The target was a rhodanese domain-containing protein from Bacteroidota.

Target sequence: MPDIFKNHGIQTHGILSLSPRETCELVKQGAYLIDLRDTDFSDYKAFDVVNVISLPIGVFDEHADKLDPENYYILADSSGLKSRLFAEKLREKGFGHVSSMSGGFVEWERDGMPVRVDVNERLSGSCACQLKPRERGRSEK

Starting nanobody, numbered sequentially along the chain: EVQLVESGGGLVQAGESLRLSCAASGSVSLIVSMGWYRQPPGKQREGVAAITSTGKTKYAESVKGRFAISKANAKNTVYLQMNSLRPEDTAVYYCKVKLIIGKYWGQGTQVTVSS

Computed backbone of the complex, before any changes:
């Protein structure tokens, strides 16, 4: 496979940074989009493209080693603040074709890239969160 | 394809307990999370509880302290222990399984809590 990242994006700390439009185009050429968002958000509003891998930050280390290191990966989060860090983690594991999407899902949606909405995943209720992380308790009998 | 089968629903009195079970079968790949949602009569579906593949749990505030989610990895099965049930817990309960590729829903099981 030719280097499909060639002539795209901007290098930042050794990680290629791609716009949402570039990401959408490169996924059509066979790249995989790794969605780092919690499933609460990604199940409600999804990147509506092929080759999306759901790999939330909380389970990233458990599943990352099972990815094929020869594939082209573009990592995306909610707002672009953490995706480069996780791209660096893959690079450190020997992945040769890793990039980060700037602006995250927020910019993807603002730029008019394809989005799929699942009304059955709508977060509803009062001001209280629908799902909250359980606090770590003390180990006691 | 993946199929989800819920079981354990029924009619109970307020204050009683039920345990829901959901088994995933078929082409089950790497599981990212499993969870329970419910749809009360005349209302939209809402999240109840979720558990990640590493065992981290989340709960809706309305069920925190009363419901407990757990899983059996070898059986690709998620459970919801529902204690101290209230009439407002009456709903159809749906199992959801998120794989690294794909998301699947069960057909639902009815839970009815009478006062």
């Amino acid at each position: 496979m030719p280097d499909i990242f060639k002539n795209h994006g901007i290098q930042t700390h050794g990680i290629l940074s791609l716009s949402p439009r570039e990401t959408c185009e490169l996924v059509k050429q066979g790249a995989y989009l790794i969605d780092l968002r919690d499933t609460d958000f990604s199940d409600y509003k999804a990147f509506d493209v092929v080759n999306v891998i759901s790999l939330p930050i909380g389970v990233f280390d458990e599943h990352a080693d099972k990815l094929d290191p020869e594939n082209y990966y573009i990592l995306a989060d909610s707002s672009g603040l953490k995706s480069r860090l996780f791209a660096e983690k893959l690079r450190e594991k020997g992945f040769g074709h890793v990039s980060s999407m700037s602006g995250g899902f927020v910019e993807w949606e603002r730029d008019g890239m394809p989005v799929r909405v699942d009304v059955n995943e709508r977060l509803s209720g009062s001001c209280a969160c629908q799902l909250k992380p359980r606090e770590r308790g003390r180990s006691e009998k | 394809e993946v199929q989800l089968v819920e079981s354990g629903g029924g009619l109970v009195q307020a204050g009683e307990s039920l345990r829901l079970s959901c088994a995933a079968s078929g082409s089950v790949s790497l599981i990212v999370s499993m969870g329970w949602y419910r749809q009360p009569p005349g209302k939209q579906r809402e999240g109840v509880a979720a558990i990640t593949s590493t065992g981290k749990t989340k709960y809706a505030e309305s069920v925190k302290g009363r419901f407990a989610i757990s899983k059996a990895n070898a059986k690709n099965t998620v459970y919801l222990q529902m204690n101290s049930l209230r009439p407002e817990d009456t709903a159809v309960y749906y199992c959801k399984v998120k794989l690294i590729i794909g998301k699947y829903w069960g057909q639902g099981t009815q839970v009815t809590v009478s006062s």

All structures and binding effects described here were computed, and none was measured.

The first trial made the mutation I100→L in the binder's CDR3, where isoleucine had been hydrogen-bonded, backbone to backbone, with target S54. With I100→L, predicted binding improved greatly. Leucine kept that bond and also packed against target I53, L55 and H63. In CDR1, binder V32 gained contact with target V59 and H63, and the backbone of binder S29 bonded to target K66. Leucine branches farther from the backbone than isoleucine, which probably let it reach this largely nonpolar patch. The variant became the working design.

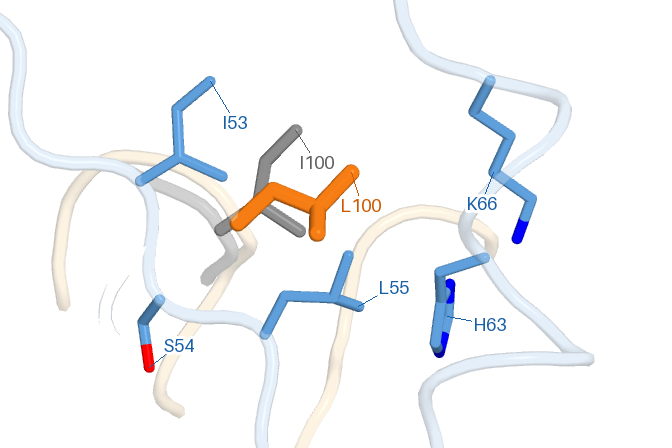
I100→L is shown with the old side chain in gray, the new one in orange, and target I53, S54, L55, H63 and K66 in blue. Only one of the repeated predictions is pictured each time, with dashes for its possible hydrogen bonds; the description keeps to bonds found in a majority of the models.

The second trial combined T54→A and I101→R. Binder T54 had bonded to the backbone of target G58 and rested against V59, while binder I101 lay on target I53. After these mutations, the predicted affinity was higher. Alanine only grazed the target, but arginine covered target Y32 as well as I53. Its longer reach may have outweighed the lost threonine contacts, although neither mutation was tested alone. Both were carried forward.

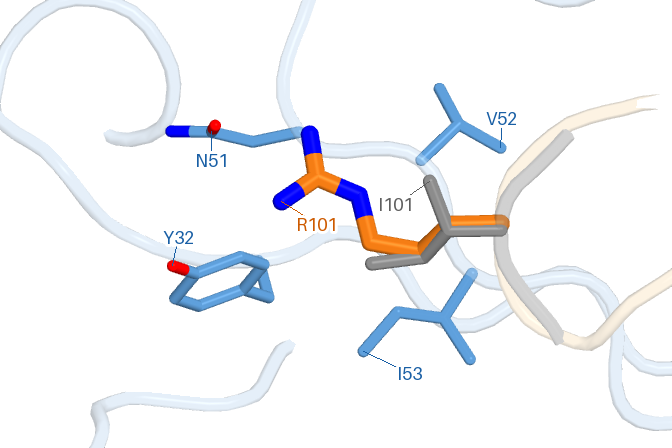
I101→R is shown beside target Y32, N51, V52 and I53.

The third trial paired V32→L with L100→W. Binder V32 had touched target P56, V59 and H63, and binder L100 had touched target I53, L55, H63 and K66. Introduced into the working design, the pair was a large setback for modelled binding. The binder shifted, its L32 meeting target T39, S54 and P56, and its W100 exchanging target L55 and H63 for L67. Hydrogen bonds from CDR1 were lost. The extra bulk probably displaced a close fit, and the pair was dropped.

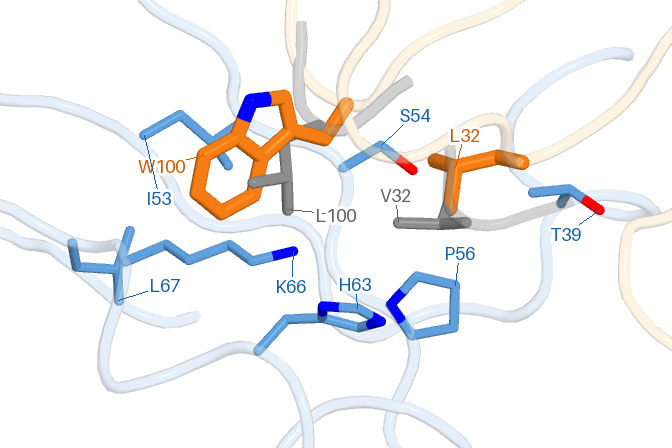
L100→W and V32→L appear with target T39, I53, S54, P56, H63, K66 and L67.

The fourth trial introduced S29→D and S53→A. The backbone of binder S29 had bonded to target K66, and binder S53, in CDR2, to target E62 and H63. With these mutations, predicted binding weakened sharply, and neither was kept. The variant could not be placed reliably on the target, so its contacts were unknown. Loss of the hydroxyl at position 53 was a plausible cause, but the added charge may also have mattered.

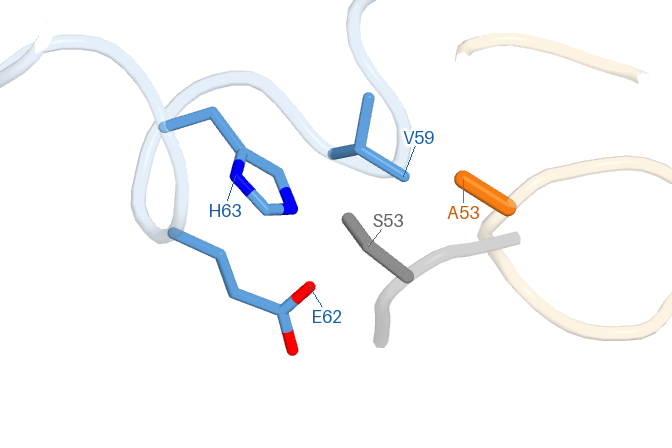
S53→A is shown near target V59, E62 and H63.

The fifth trial made L30→T and R101→F. Binder L30 had only brushed target H63 and K66, whereas binder R101 lay across target Y32 and I53. After the two mutations, the computed affinity was higher. Threonine remained peripheral, phenylalanine kept arginine's partners, and binder K103 gained a salt bridge to target D43. An aromatic ring plausibly suited the tyrosine and isoleucine surface better than a charged chain, though the credit could not be divided. Both mutations entered the working design.

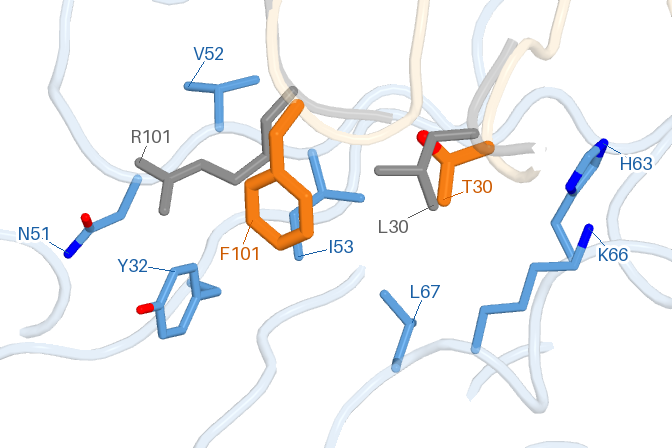
R101→F and L30→T appear with target Y32, N51, V52, I53, H63, K66 and L67.

The sixth trial tested L99→S, at a CDR3 position in marginal contact with target S54. Introduced into this binder, L99→S was a roughly neutral change for predicted binding. Serine stayed just as marginal, and nearby packing was modestly rearranged, suggesting that the leucine side chain had contributed little. The working design retained L99.

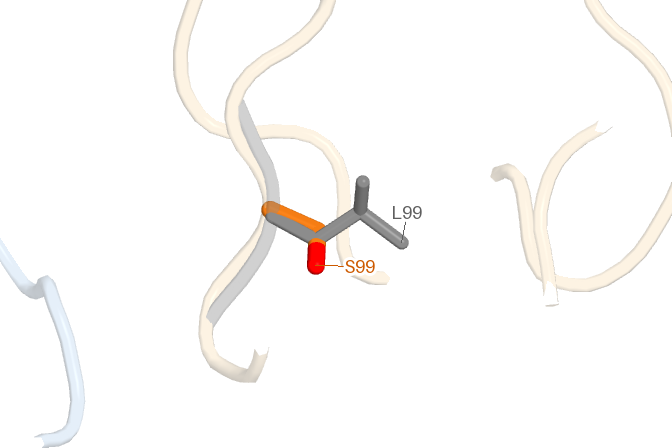
L99→S is shown with no target residue near enough to be drawn.

The seventh trial combined S53→D and K98→Y. Binder S53 had bonded to target E62 and H63, while binder K98 formed a salt bridge with target D43 and lay against T39 and S54. With this pair, modelled binding weakened greatly. The binder moved, and aspartate touched target H63 without serine's hydrogen bonds. Tyrosine offered target D43 a hydrogen bond in place of the salt bridge. Adding a negative charge and removing a positive one probably both ill suited this acidic surface. The variant was set aside.

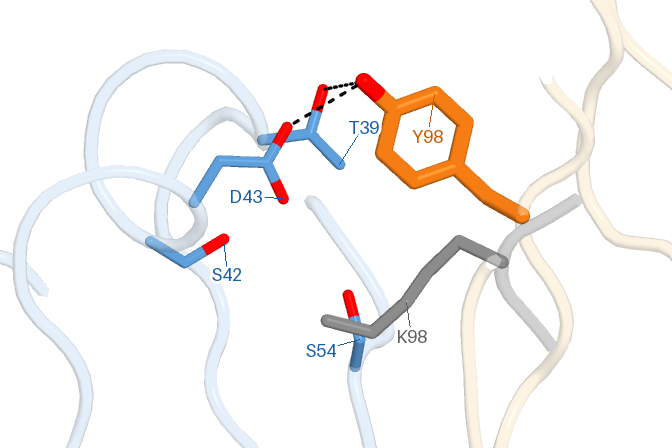
K98→Y is shown beside target T39, S42, D43 and S54.

The eighth trial made L100→G and F101→W, at CDR3 neighbors that together had covered target Y32, I53, L55 and H63. After these mutations, the predicted affinity was far lower, and the working design stood. No dependable model of the complex emerged. Glycine would have removed leucine's packing and loosened the loop, but an effect of the larger tryptophan ring could not be excluded.

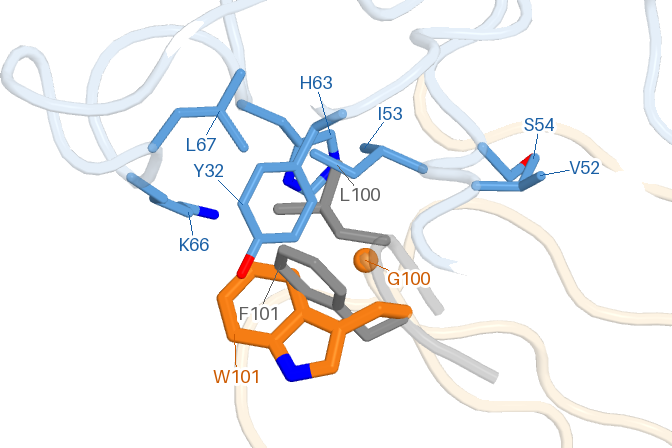
L100→G and F101→W are laid onto the earlier design's pose, with target Y32, V52, I53, S54, H63, K66 and L67.

The ninth trial paired L99→W with L100→D. Binder L99 had skimmed target S54, while binder L100 bonded to that residue's backbone and packed against target I53, L55 and H63. Introduced together, the mutations were a severe setback for computed binding and were discarded. The binder's position was again uncertain. Placing a carboxylate against nonpolar side chains would be costly, which offered a likely explanation, although tryptophan may have added strain.

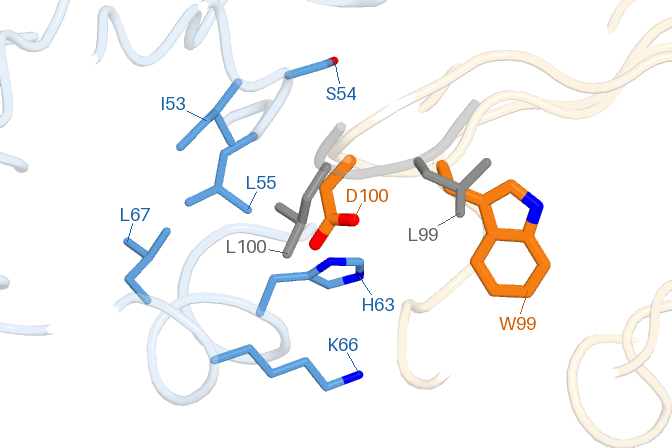
L100→D and L99→W appear with target I53, S54, L55, H63, K66 and L67.

The tenth trial made S53→G alone, at the binder serine that had bonded to target E62 and H63. With S53→G, predicted binding weakened greatly. Glycine made neither bond and merely brushed target V59. The binder shifted, and its S29 and V32 lost contacts with target K66, V59 and H63. This mutation isolated the importance of the serine, whose hydroxyl probably helped hold both CDR2 and the neighboring CDR1 in register. S53 stayed in the working design.

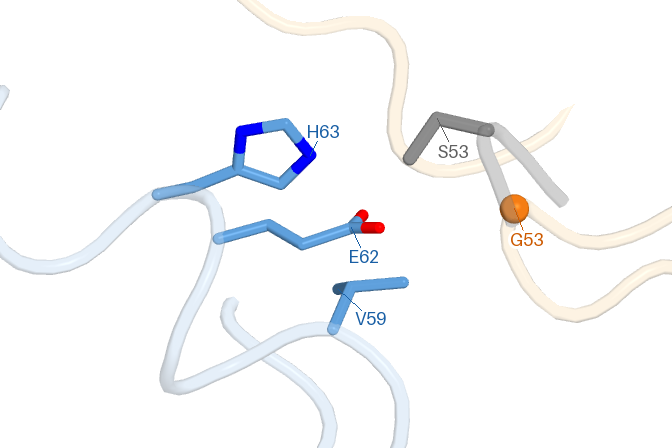
S53→G is shown near target V59, E62 and H63.

The eleventh trial introduced S29→Q and V32→L in CDR1. Serine had bonded through its backbone to target K66, and valine had sat against target P56, V59 and H63. After the mutations, the modelled affinity was much lower. Glutamine found no lasting partner, leucine touched target S54 and H63, and binder I31, S33 and G47 lost hydrogen bonds. Both variants carrying V32→L had thus fared poorly, suggesting limited room there, although each included another mutation. The pair was not kept.

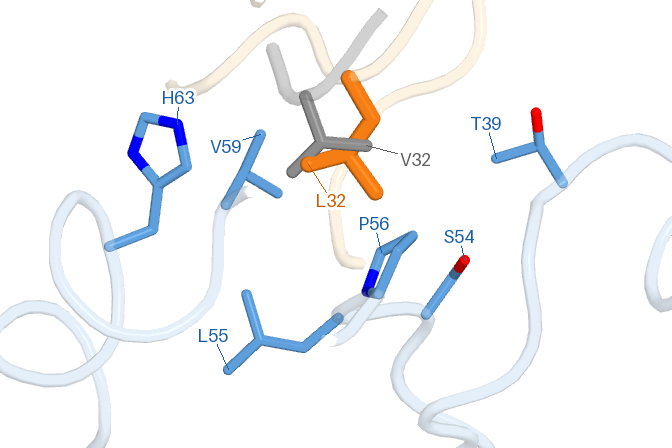
V32→L is shown among target T39, S54, L55, P56, V59 and H63.

The twelfth trial tested K103→S, at a CDR3 lysine that had formed salt bridges with target D43 and E121. Introduced into the working design, K103→S was a setback for predicted binding. Serine made no persistent contact with the target. New hydrogen bonds, from binder Y37 to target D43 and from binder K98 to target S42, apparently did not make up for the lost charge pairing. The lysine was retained.

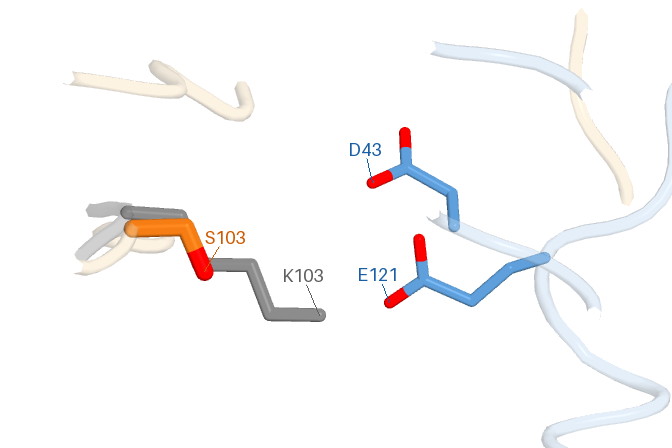
K103→S is shown beside target D43 and E121.

The thirteenth trial combined S33→Q and S53→H. Binder S33 had bonded to target T39, and binder S53 to target E62 and H63. With both serines replaced, computed binding weakened sharply. Glutamine preserved the bond to target T39, and histidine bonded to target E62 but not H63. Binder K103 also lost its salt bridge to target D43. The larger side chains may have kept some local bonds at the expense of the wider fit. Neither was adopted.

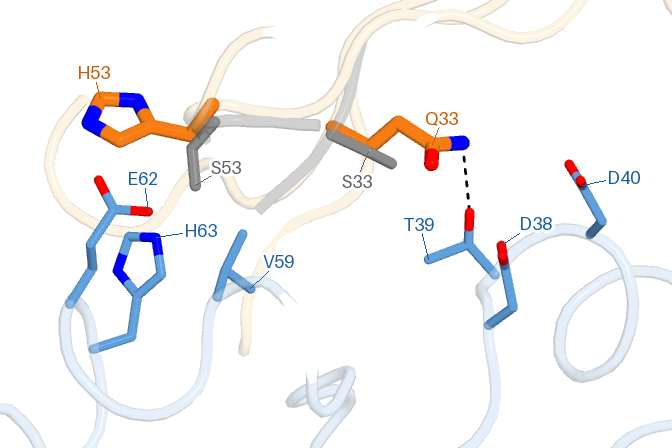
S53→H and S33→Q appear with target D38, T39, D40, V59, E62 and H63.

The fourteenth trial made K98→E and L99→P. Binder K98 had paired with target D43, while binder L99 scarcely reached target S54. After these mutations, the expected affinity was far lower. Glutamate still touched target T39 but put a negative charge close to D43, and binder Y37 lost its bond to target E121. Repulsion was a likely cause, and proline, still at the margin, may also have distorted CDR3. The working design was unchanged.

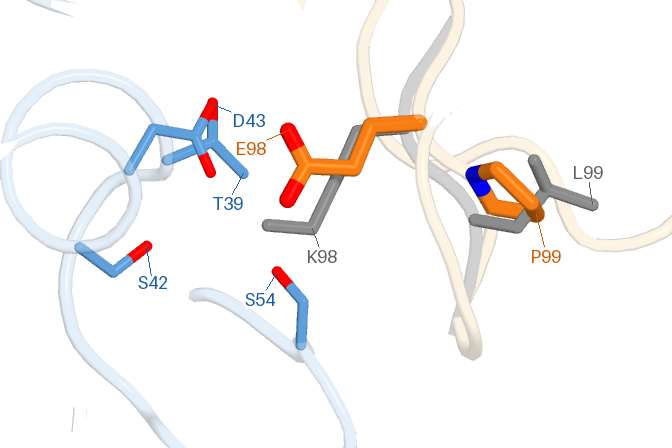
K98→E and L99→P appear with target T39, S42, D43 and S54.

The fifteenth trial introduced A54→N and K58→R in CDR2. Alanine had lightly touched target G58, V59 and E62, while lysine formed salt bridges with target D38 and D40 and lay against L123. Introduced together, the mutations were a setback for modelled binding. Asparagine bonded to the backbone of target G58 and packed against V59, much as the original threonine had. Arginine kept the salt bridges but lost target L123. That loss may have mattered, but the contacts did not clearly explain the result. The pair was dropped.

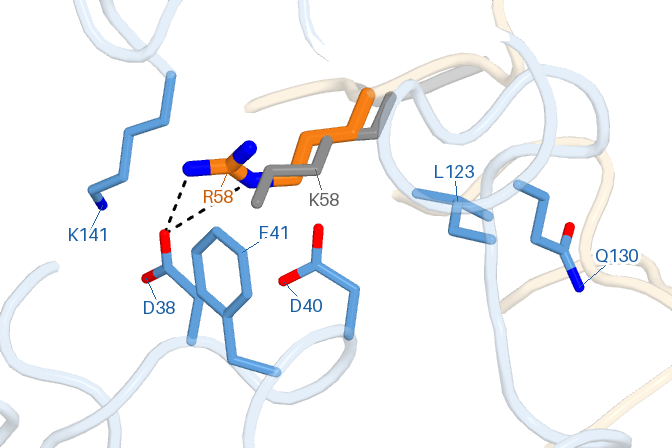
K58→R is shown with target D38, D40, F41, L123, Q130 and K141.

The sixteenth trial paired S29→G with L99→V. The backbone of binder S29 had bonded to target K66, and binder L99 had grazed target S54. With these mutations, predicted binding weakened, and neither was kept. Glycine lost the backbone bond, valine stayed peripheral, and binder V32 and L100 both lost their packing against target H63. A more flexible CDR1 may have been responsible, though valine could also have altered the neighboring CDR3 backbone.

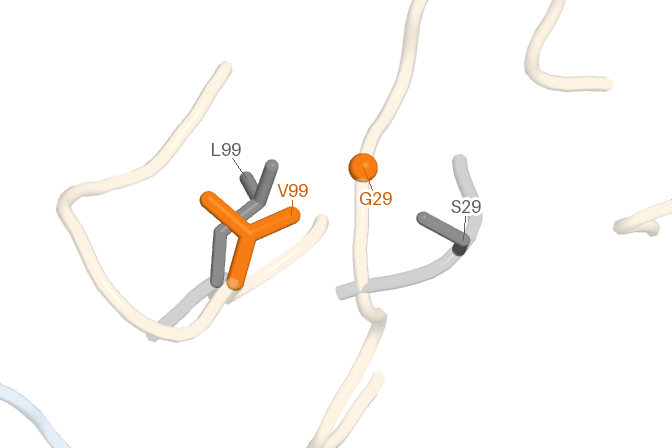
S29→G and L99→V are shown with the old binder laid onto the new pose and no target residue near enough to be drawn.

The best design overall came from the fifth trial and carried L30→T, T54→A, I100→L and I101→F, the last by way of arginine. It was predicted to bind far better than the starting nanobody, and its interface was modelled with confidence.

Final sequence: EVQLVESGGGLVQAGESLRLSCAASGSVSTIVSMGWYRQPPGKQREGVAAITSAGKTKYAESVKGRFAISKANAKNTVYLQMNSLRPEDTAVYYCKVKLLFGKYWGQGTQVTVSS

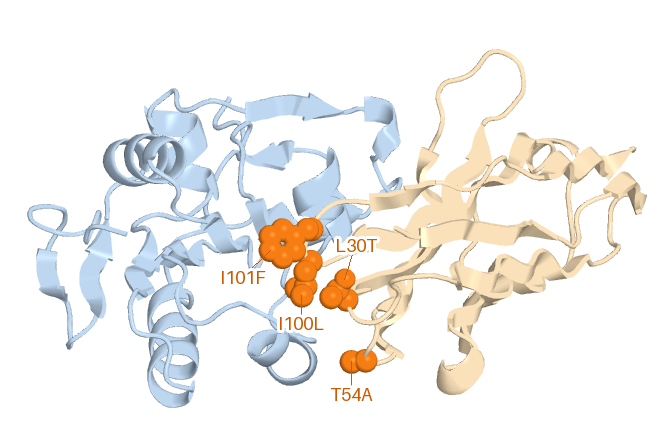
The whole final complex is shown with the target in pale blue, the binder in pale orange, and side chains that differ from the start as orange spheres.

The predictions favored a binder that met the target's nonpolar patch with well-fitted side chains. Leucine at binder position 100 gave the clearest gain, packing against target I53, L55 and H63 while its backbone paired with S54. Beside it, the best design placed binder F101 over target Y32 and I53, and the compact binder V32 against target P56, V59 and H63. Binder position 53 called for serine, small and able to bond to both target E62 and H63.

The target's acidic residues favored lysines: binder K56 and K58 toward the target's D38 and D40 patch, and binder K96, K98 and K103 toward its D43 and E121 patch. Of these, only K103 was tested alone. Binder positions 30, 54 and 99 made little contact, though not every substitution there was necessarily harmless. Largely on the evidence of paired mutations, the predictions argued against extra bulk at binder positions 32, 53 and 100, glycine at 29, 53 or 100, and negative charge facing either the acidic residues or the nonpolar patch.